# Tuning a minibinder against a Clostridium perfringens histidine kinase

The target is a histidine kinase from Clostridium perfringens.

Target sequence (possibly a single domain): MNWEEELVIKNRKLKFDKNLIDRAMCNIVNNIMEYADKYKVNLHPSYVSQQYLDIGKENKVRVLFSFLDDDTLRIKIDNASLKFATISLNGYYCTVEYNNLNDEDKPNYKTNYYYNLSEEILSEVIGNVLRINKEI

Starting binder: SYAERVEALYHELLELYDREFDERGGNPSPAVTEAFREAKRLRFKGKRGEPITPEEMARLERLYRAA

Here is the predicted structure of the unmutated complex.
């Protein structure tokens, strides 16, 4: 990264792009339905914009989206305690951090730093929230 | 160190903010909100390599006690 680009990046203030989030969640729903059809599994996912993603067996896994502040988004499975992801906008970059208080055989995830959110990052976040809650 | 204390307080305040957010219809108290925002600011400052001053640490501790 050259110094001109770094200067510009460090003078921006990131905001959540709710259309990006909606596209990422709709893509997850479509992918789950495609695999459910392929493997003959009874899954019926759905997404309510900026509120929740219903997935899992018999729709018993609801992933909640909570904008705790204009720069902080919590992604947590309904009724799951202290095992959630936090996406934070820190001026010009964002971080994804996982809160996992249980002593599991799997290592805790590190805080990840990104210049931008993307559909790929958001999909990874959903997958990791499911993993730390042992839904997958 | 100050960075370690800020990290601990940030996580405690995040948990408190999260609980009040759910219990108060998305409107945590002003005291919890202020403490959480300050902890987040200082956490970011420390992760950038900028030193946290004793004055900043003392203010965060006061906000935490009020929360």

All structures and binding changes here are computational predictions rather than experimental observations.

## Design 1: F44Y

Bearing F44Y, the binder is predicted to bind about as strongly as the starting sequence, our first baseline. F44, on the binder's second helix, rests against target N90. Tyrosine keeps that contact and adds a hydrogen bond to the N90 backbone, with no evident benefit, so F44 stays.

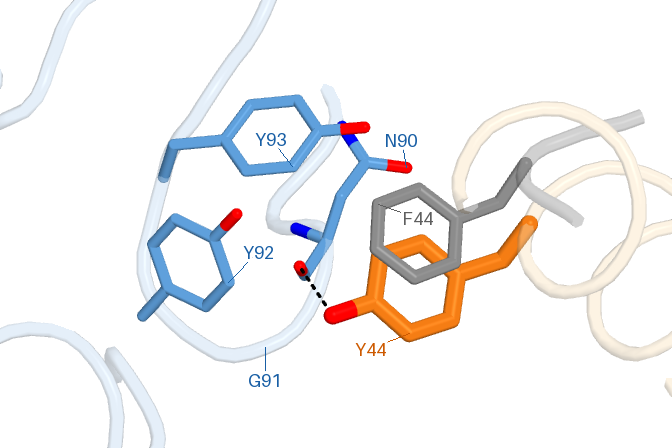
F44Y beside target N90, Y92 and Y93, with the old side chain gray, the new one orange and target residues blue. The close-ups each come from a single predicted structure, whose polar contacts are dashed; only those that persist from model to model count as bonds in the text.

## Design 2: K40M

K40M is expected to weaken binding. Binder K40, on helix 2, forms a salt bridge with target D71 and a hydrogen bond to target T72. Methionine has similar reach but lacks the charged amino group, which probably matters beside this acidic patch. The variant has no reliable binding pose, and K40 stays.

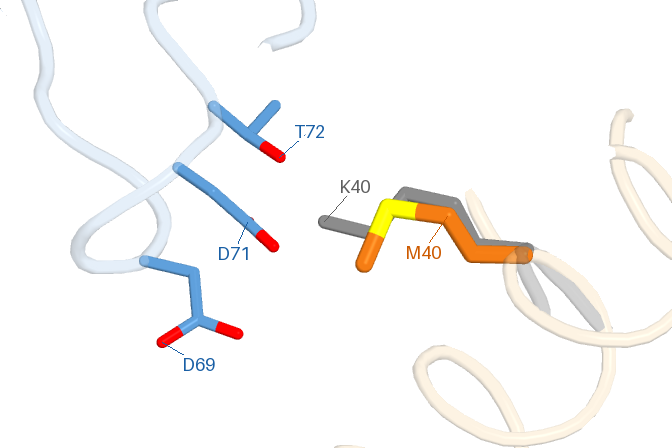
K40M overlaid on the baseline pose, near target D69, D71 and T72.

## Design 3: F44L

Following F44L, the target is predicted to be bound about as well as by the baseline. Leucine sits against target N90 as phenylalanine does, suggesting that this contact needs no aromatic ring. The baseline is unchanged.

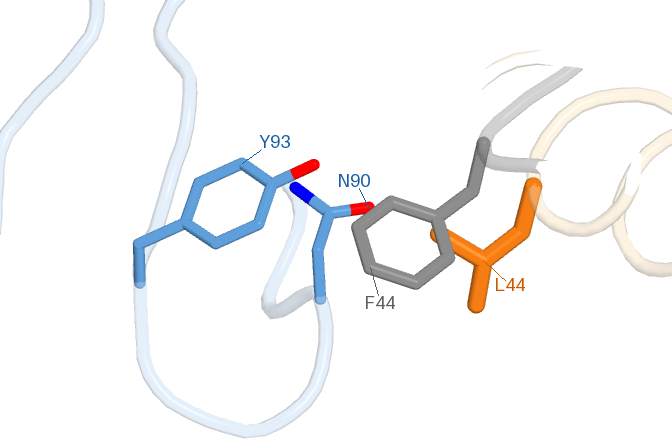
F44L beside target N90 and Y93.

## Design 4: L14Q

With L14Q, the binder is modelled to bind less strongly. L14, on binder helix 1, makes a hydrophobic contact with target F84, whereas the glutamine variant cannot be placed with confidence. A polar amide is probably a poor partner for that ring, and L14 stays.

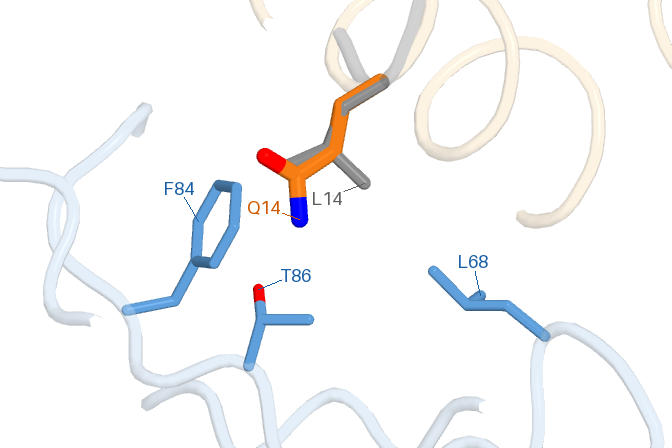
L14Q overlaid on the baseline pose, near target L68, F84 and T86.

## Design 5: Y10F

Y10F is expected to leave binding about as it is. On helix 1, binder Y10 only grazes target T86, S88 and E97, and phenylalanine brushes just E97. Elsewhere, binder K47 gains a hydrogen bond to target Y113. The lost hydroxyl seems to matter little, and the change is not adopted.

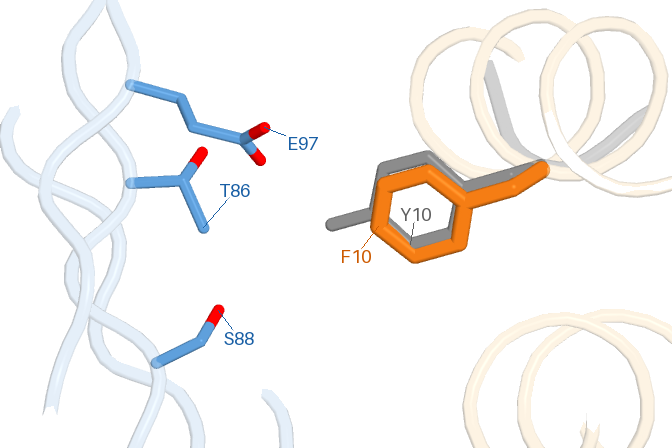
Y10F near target T86, S88 and E97.

## Design 6: K40F

After K40F, predicted binding is worse than the baseline's. Phenylalanine cannot reproduce the lysine's polar links to target D71 and T72, and no dependable pose emerges. As with methionine, hydrophobic bulk appears to be no substitute, so lysine remains.

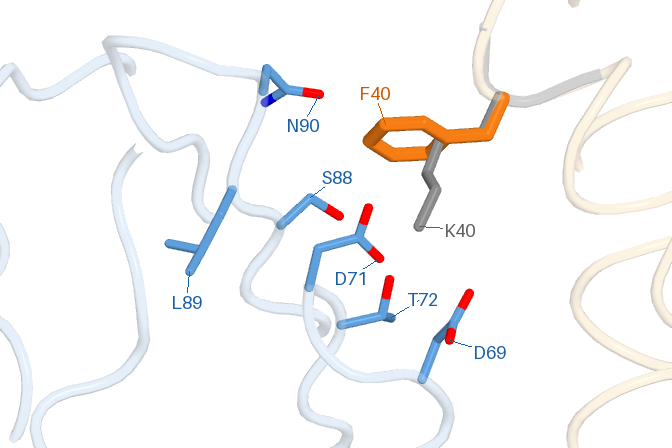
K40F overlaid on the baseline pose, near target D69, D71, T72 and N90.

## Design 7: R43K

Carrying R43K, the binder is predicted to bind more strongly. Binder R43, on helix 2, forms a salt bridge with target E97. Lysine keeps the positive charge on a smaller group but makes no consistent target contact in this model, so the contacts don't explain the gain. R43K joins the baseline.

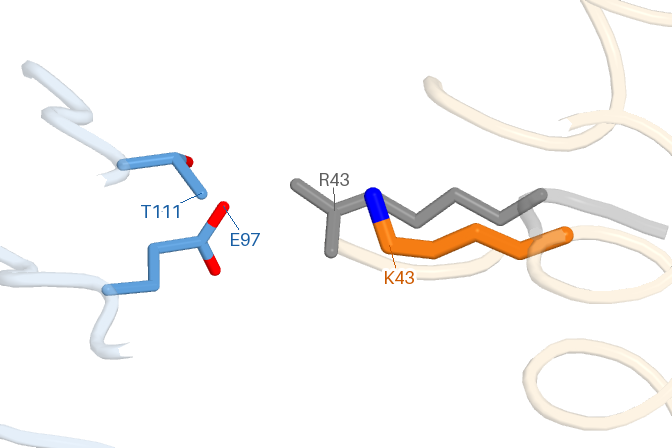
R43K near target E97 and T111.

## Design 8: R37M

R37M is expected to weaken binding greatly. Binder R37, on helix 2, pairs with the carboxylate of target D69. Neutral methionine cannot form that salt bridge, and the variant's position on the target becomes uncertain. The charge pair looks important, and R37 stays.

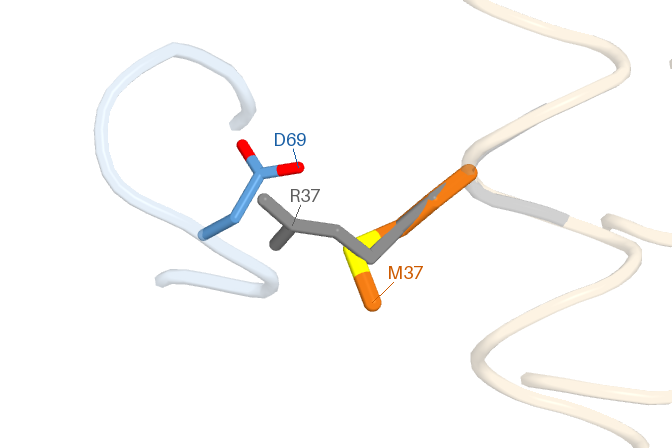
R37M overlaid on the baseline pose, beside target D69.

## Design 9: F21H

Following F21H, the target is predicted to be bound far worse than by the baseline. On helix 1, binder F21 lies against target strand residues S66 and L68. Histidine is smaller and more polar, so it probably covers this surface poorly, though there is no trustworthy pose to check. F21 is retained.

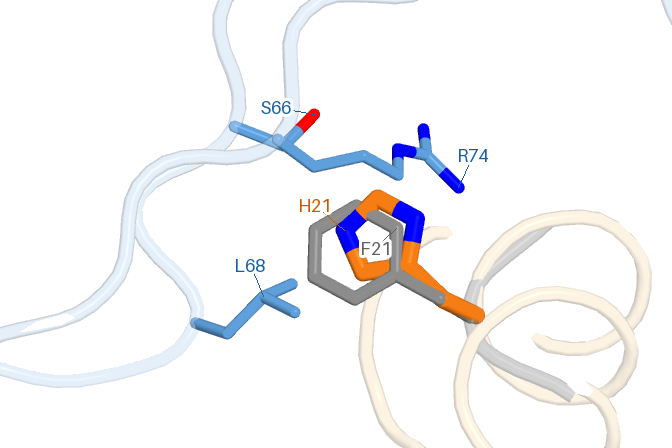
F21H overlaid on the baseline pose, near target S66, L68 and R74.

## Design 10: D18F

Bearing D18F, the binder is computed to bind less strongly. Binder D18, on helix 1, forms salt bridges with target R74 and K76 and touches target F84. Phenylalanine instead leans on target L68 and R74.

Its neighbors lose contacts: binder E15 leaves target L82, binder Y17 loses its hydrogen bond to the backbone of target L68, and binder D22 loses its salt bridge with target K76. The ring may be too bulky for the space, and the change is dropped.

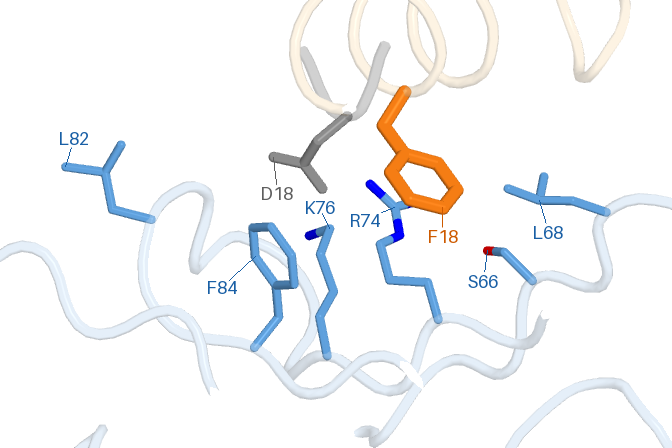
D18F among target L68, R74, K76, L82 and F84.

## Design 11: Y17Q

Y17Q is expected to weaken binding sharply. Binder Y17, on helix 1, both lies against target L68 and hydrogen-bonds to its backbone. Glutamine can form hydrogen bonds too, but probably lacks the reach and flat surface to do both jobs. The variant has no convincing pose, and Y17 stays.

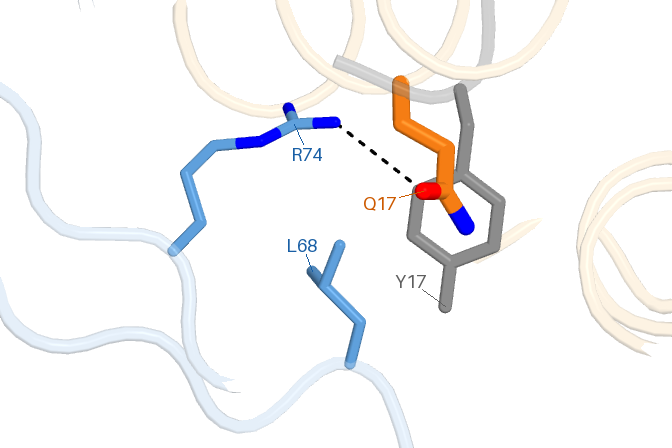
Y17Q near target L68 and R74.

## Design 12: D22G

After D22G, predicted binding falls far below the baseline's. Binder D22, on helix 1, forms salt bridges with target R74 and K76. Glycine removes the carboxylate and also tends to destabilize helices, and either effect could contribute. The variant cannot be placed reliably, and D22 is retained.

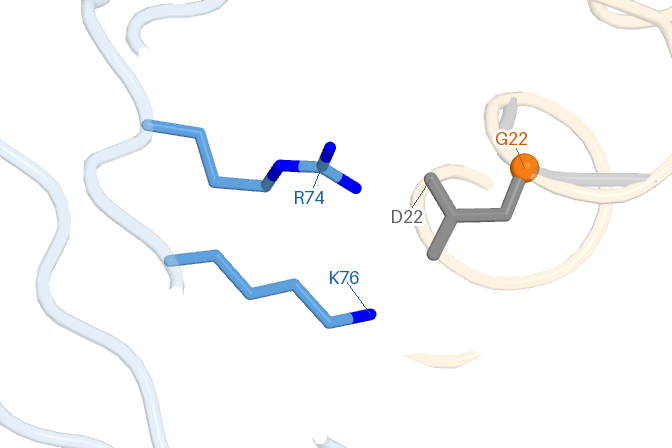
D22G overlaid on the baseline pose, near target R74 and K76.

## Design 13: D18V

With D18V, the binder is predicted to bind much more strongly. Valine gives up the aspartate's salt bridges with target R74 and K76, keeps the contact with target F84 and adds one with target L68. Binder F21 now also reaches target F67, and binder R48 meets target Y92, although binder D22 loses its bridge to target K76.

D18F gives up the same salt bridges with the opposite outcome, so size and shape probably make the difference: a compact hydrophobic group seems to fit between target L68 and F84 where a ring does not. D18V joins R43K in the baseline.

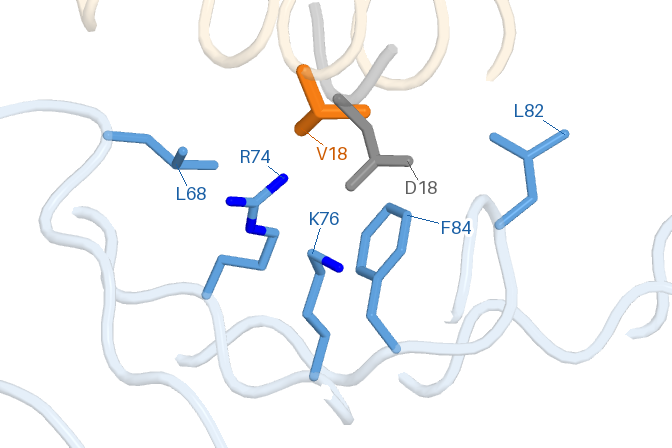
D18V among target L68, R74, K76 and F84.

## Design 14: K40R

K40R is expected to weaken binding severely. In this baseline, binder K40 forms salt bridges with target D69 and D71 and a hydrogen bond to target T72. Arginine keeps them all and also presses against D69, so the contacts don't account for the loss. Positive charge alone is apparently not enough, and lysine stays.

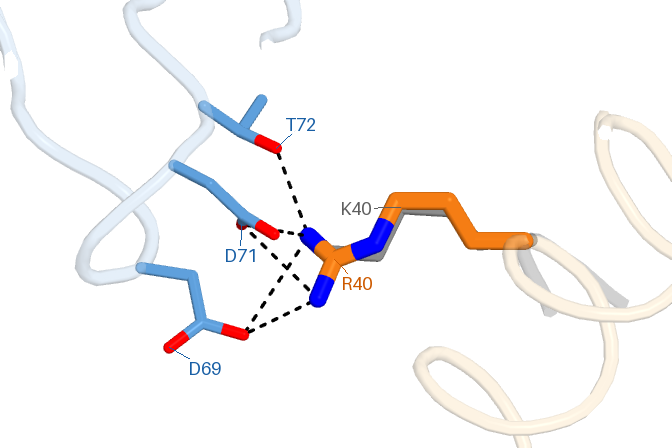
K40R beside target D69, D71 and T72.

## Design 15: K43D

Following K43D, the target is predicted to be bound less well than by the baseline. In the current model, binder K43 does form a salt bridge with target E97, while aspartate finds no stable partner. An acid near E97 is plausibly repelled, even though an unfavorable approach between binder E7 and that same glutamate disappears. K43 is kept.

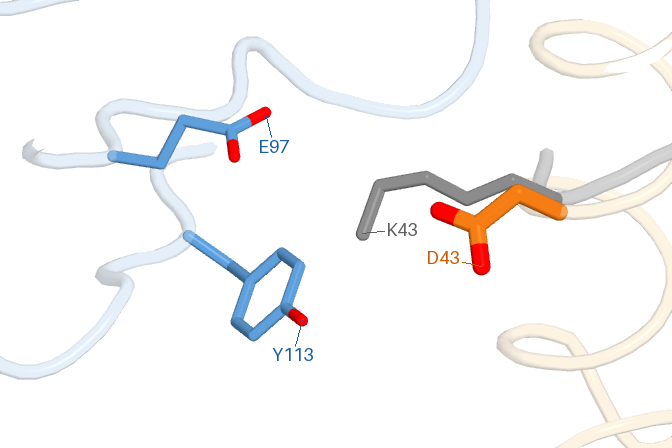
K43D near target E97 and Y113.

## Design 16: R37Y

Bearing R37Y, the binder is modelled to bind far less strongly. Tyrosine cannot replace the arginine's salt bridge with target D69, and the bound arrangement becomes uncertain. Together with R37M, this suggests a need for positive charge here, so R37 remains.

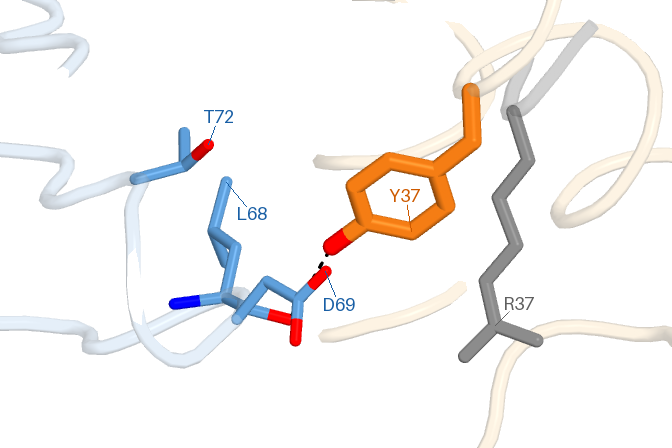
R37Y near target L68, D69 and T72.

## Design 17: F36W

F36W is expected to improve binding. Binder F36, on helix 2, makes no lasting contact with the target, whereas tryptophan settles against target D69 and T72. The larger ring probably spans a gap that phenylalanine leaves open. F36W joins the baseline.

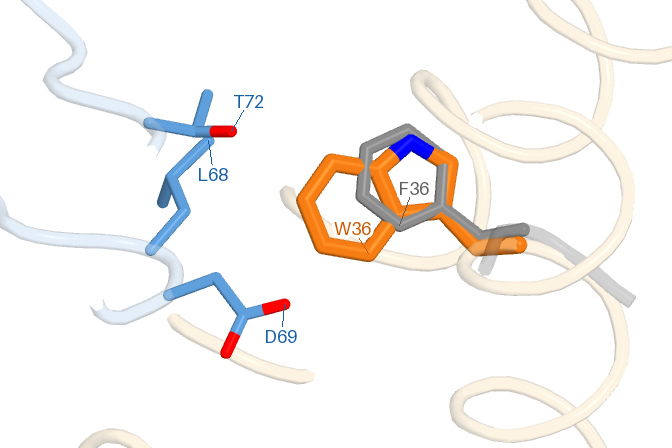
F36W near target L68, D69 and T72.

## Design 18: E15F

After E15F, predicted binding roughly matches the baseline's. Binder E15, on helix 1, hydrogen-bonds to target N100, and phenylalanine trades this for contacts with target L82, F84 and N99. Binder H11 also gains a hydrogen bond to target E97 and contacts with target E97 and Y109. The added contacts bring no clear advantage, so E15 stays.

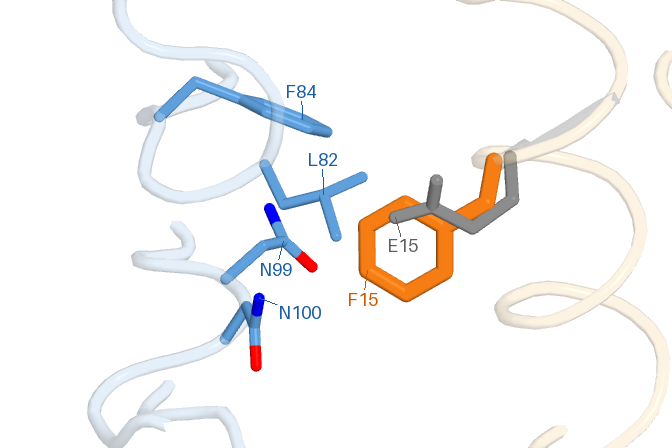
E15F among target L82, F84, N99 and N100.

## The best design and what the target wants

The best design is D18V/F36W/R43K, which has a confidently modelled interface and is predicted to bind far better than the starting binder.

Final sequence: SYAERVEALYHELLELYVREFDERGGNPSPAVTEAWREAKRLKFKGKRGEPITPEEMARLERLYRAA

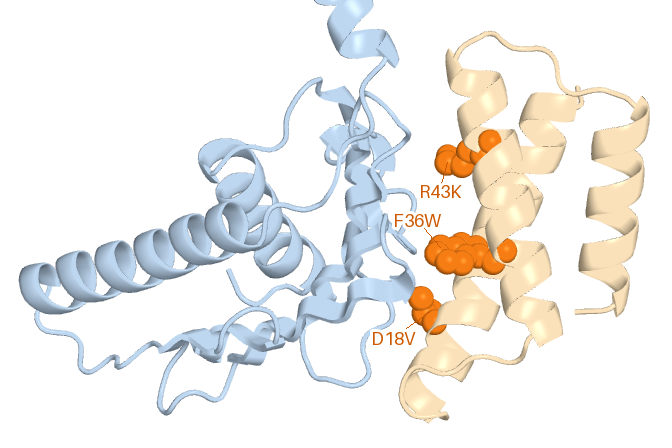
The final complex, with the target pale blue, the binder pale orange and the D18V/F36W/R43K side chains as orange spheres.

On binder helix 1, the predictions favor a hydrophobic face over the target's strands: L14 against target F84, a compact valine at 18 against target L68 and F84, and aromatic Y17 and F21 around target L68, with Y17 also bonding to its backbone. Beside them, binder D22 supplies an acid for target R74.

On binder helix 2, they favor positive charges facing the target's acids: arginine at 37 for target D69, lysine at 40 for target D69 and D71, and lysine at 43 near target E97. Tryptophan at binder position 36 adds contact with target D69 and T72. Binder positions 10, 15 and 44 tolerate the changes tried without clear gain.

The predictions argue against polar replacements at binder positions 14, 17 and 21, a bulky ring at 18, glycine at 22, neutral side chains at 37 or 40, and an acid at 43. Lysine and arginine are not interchangeable either, with lysine favored at both 40 and 43.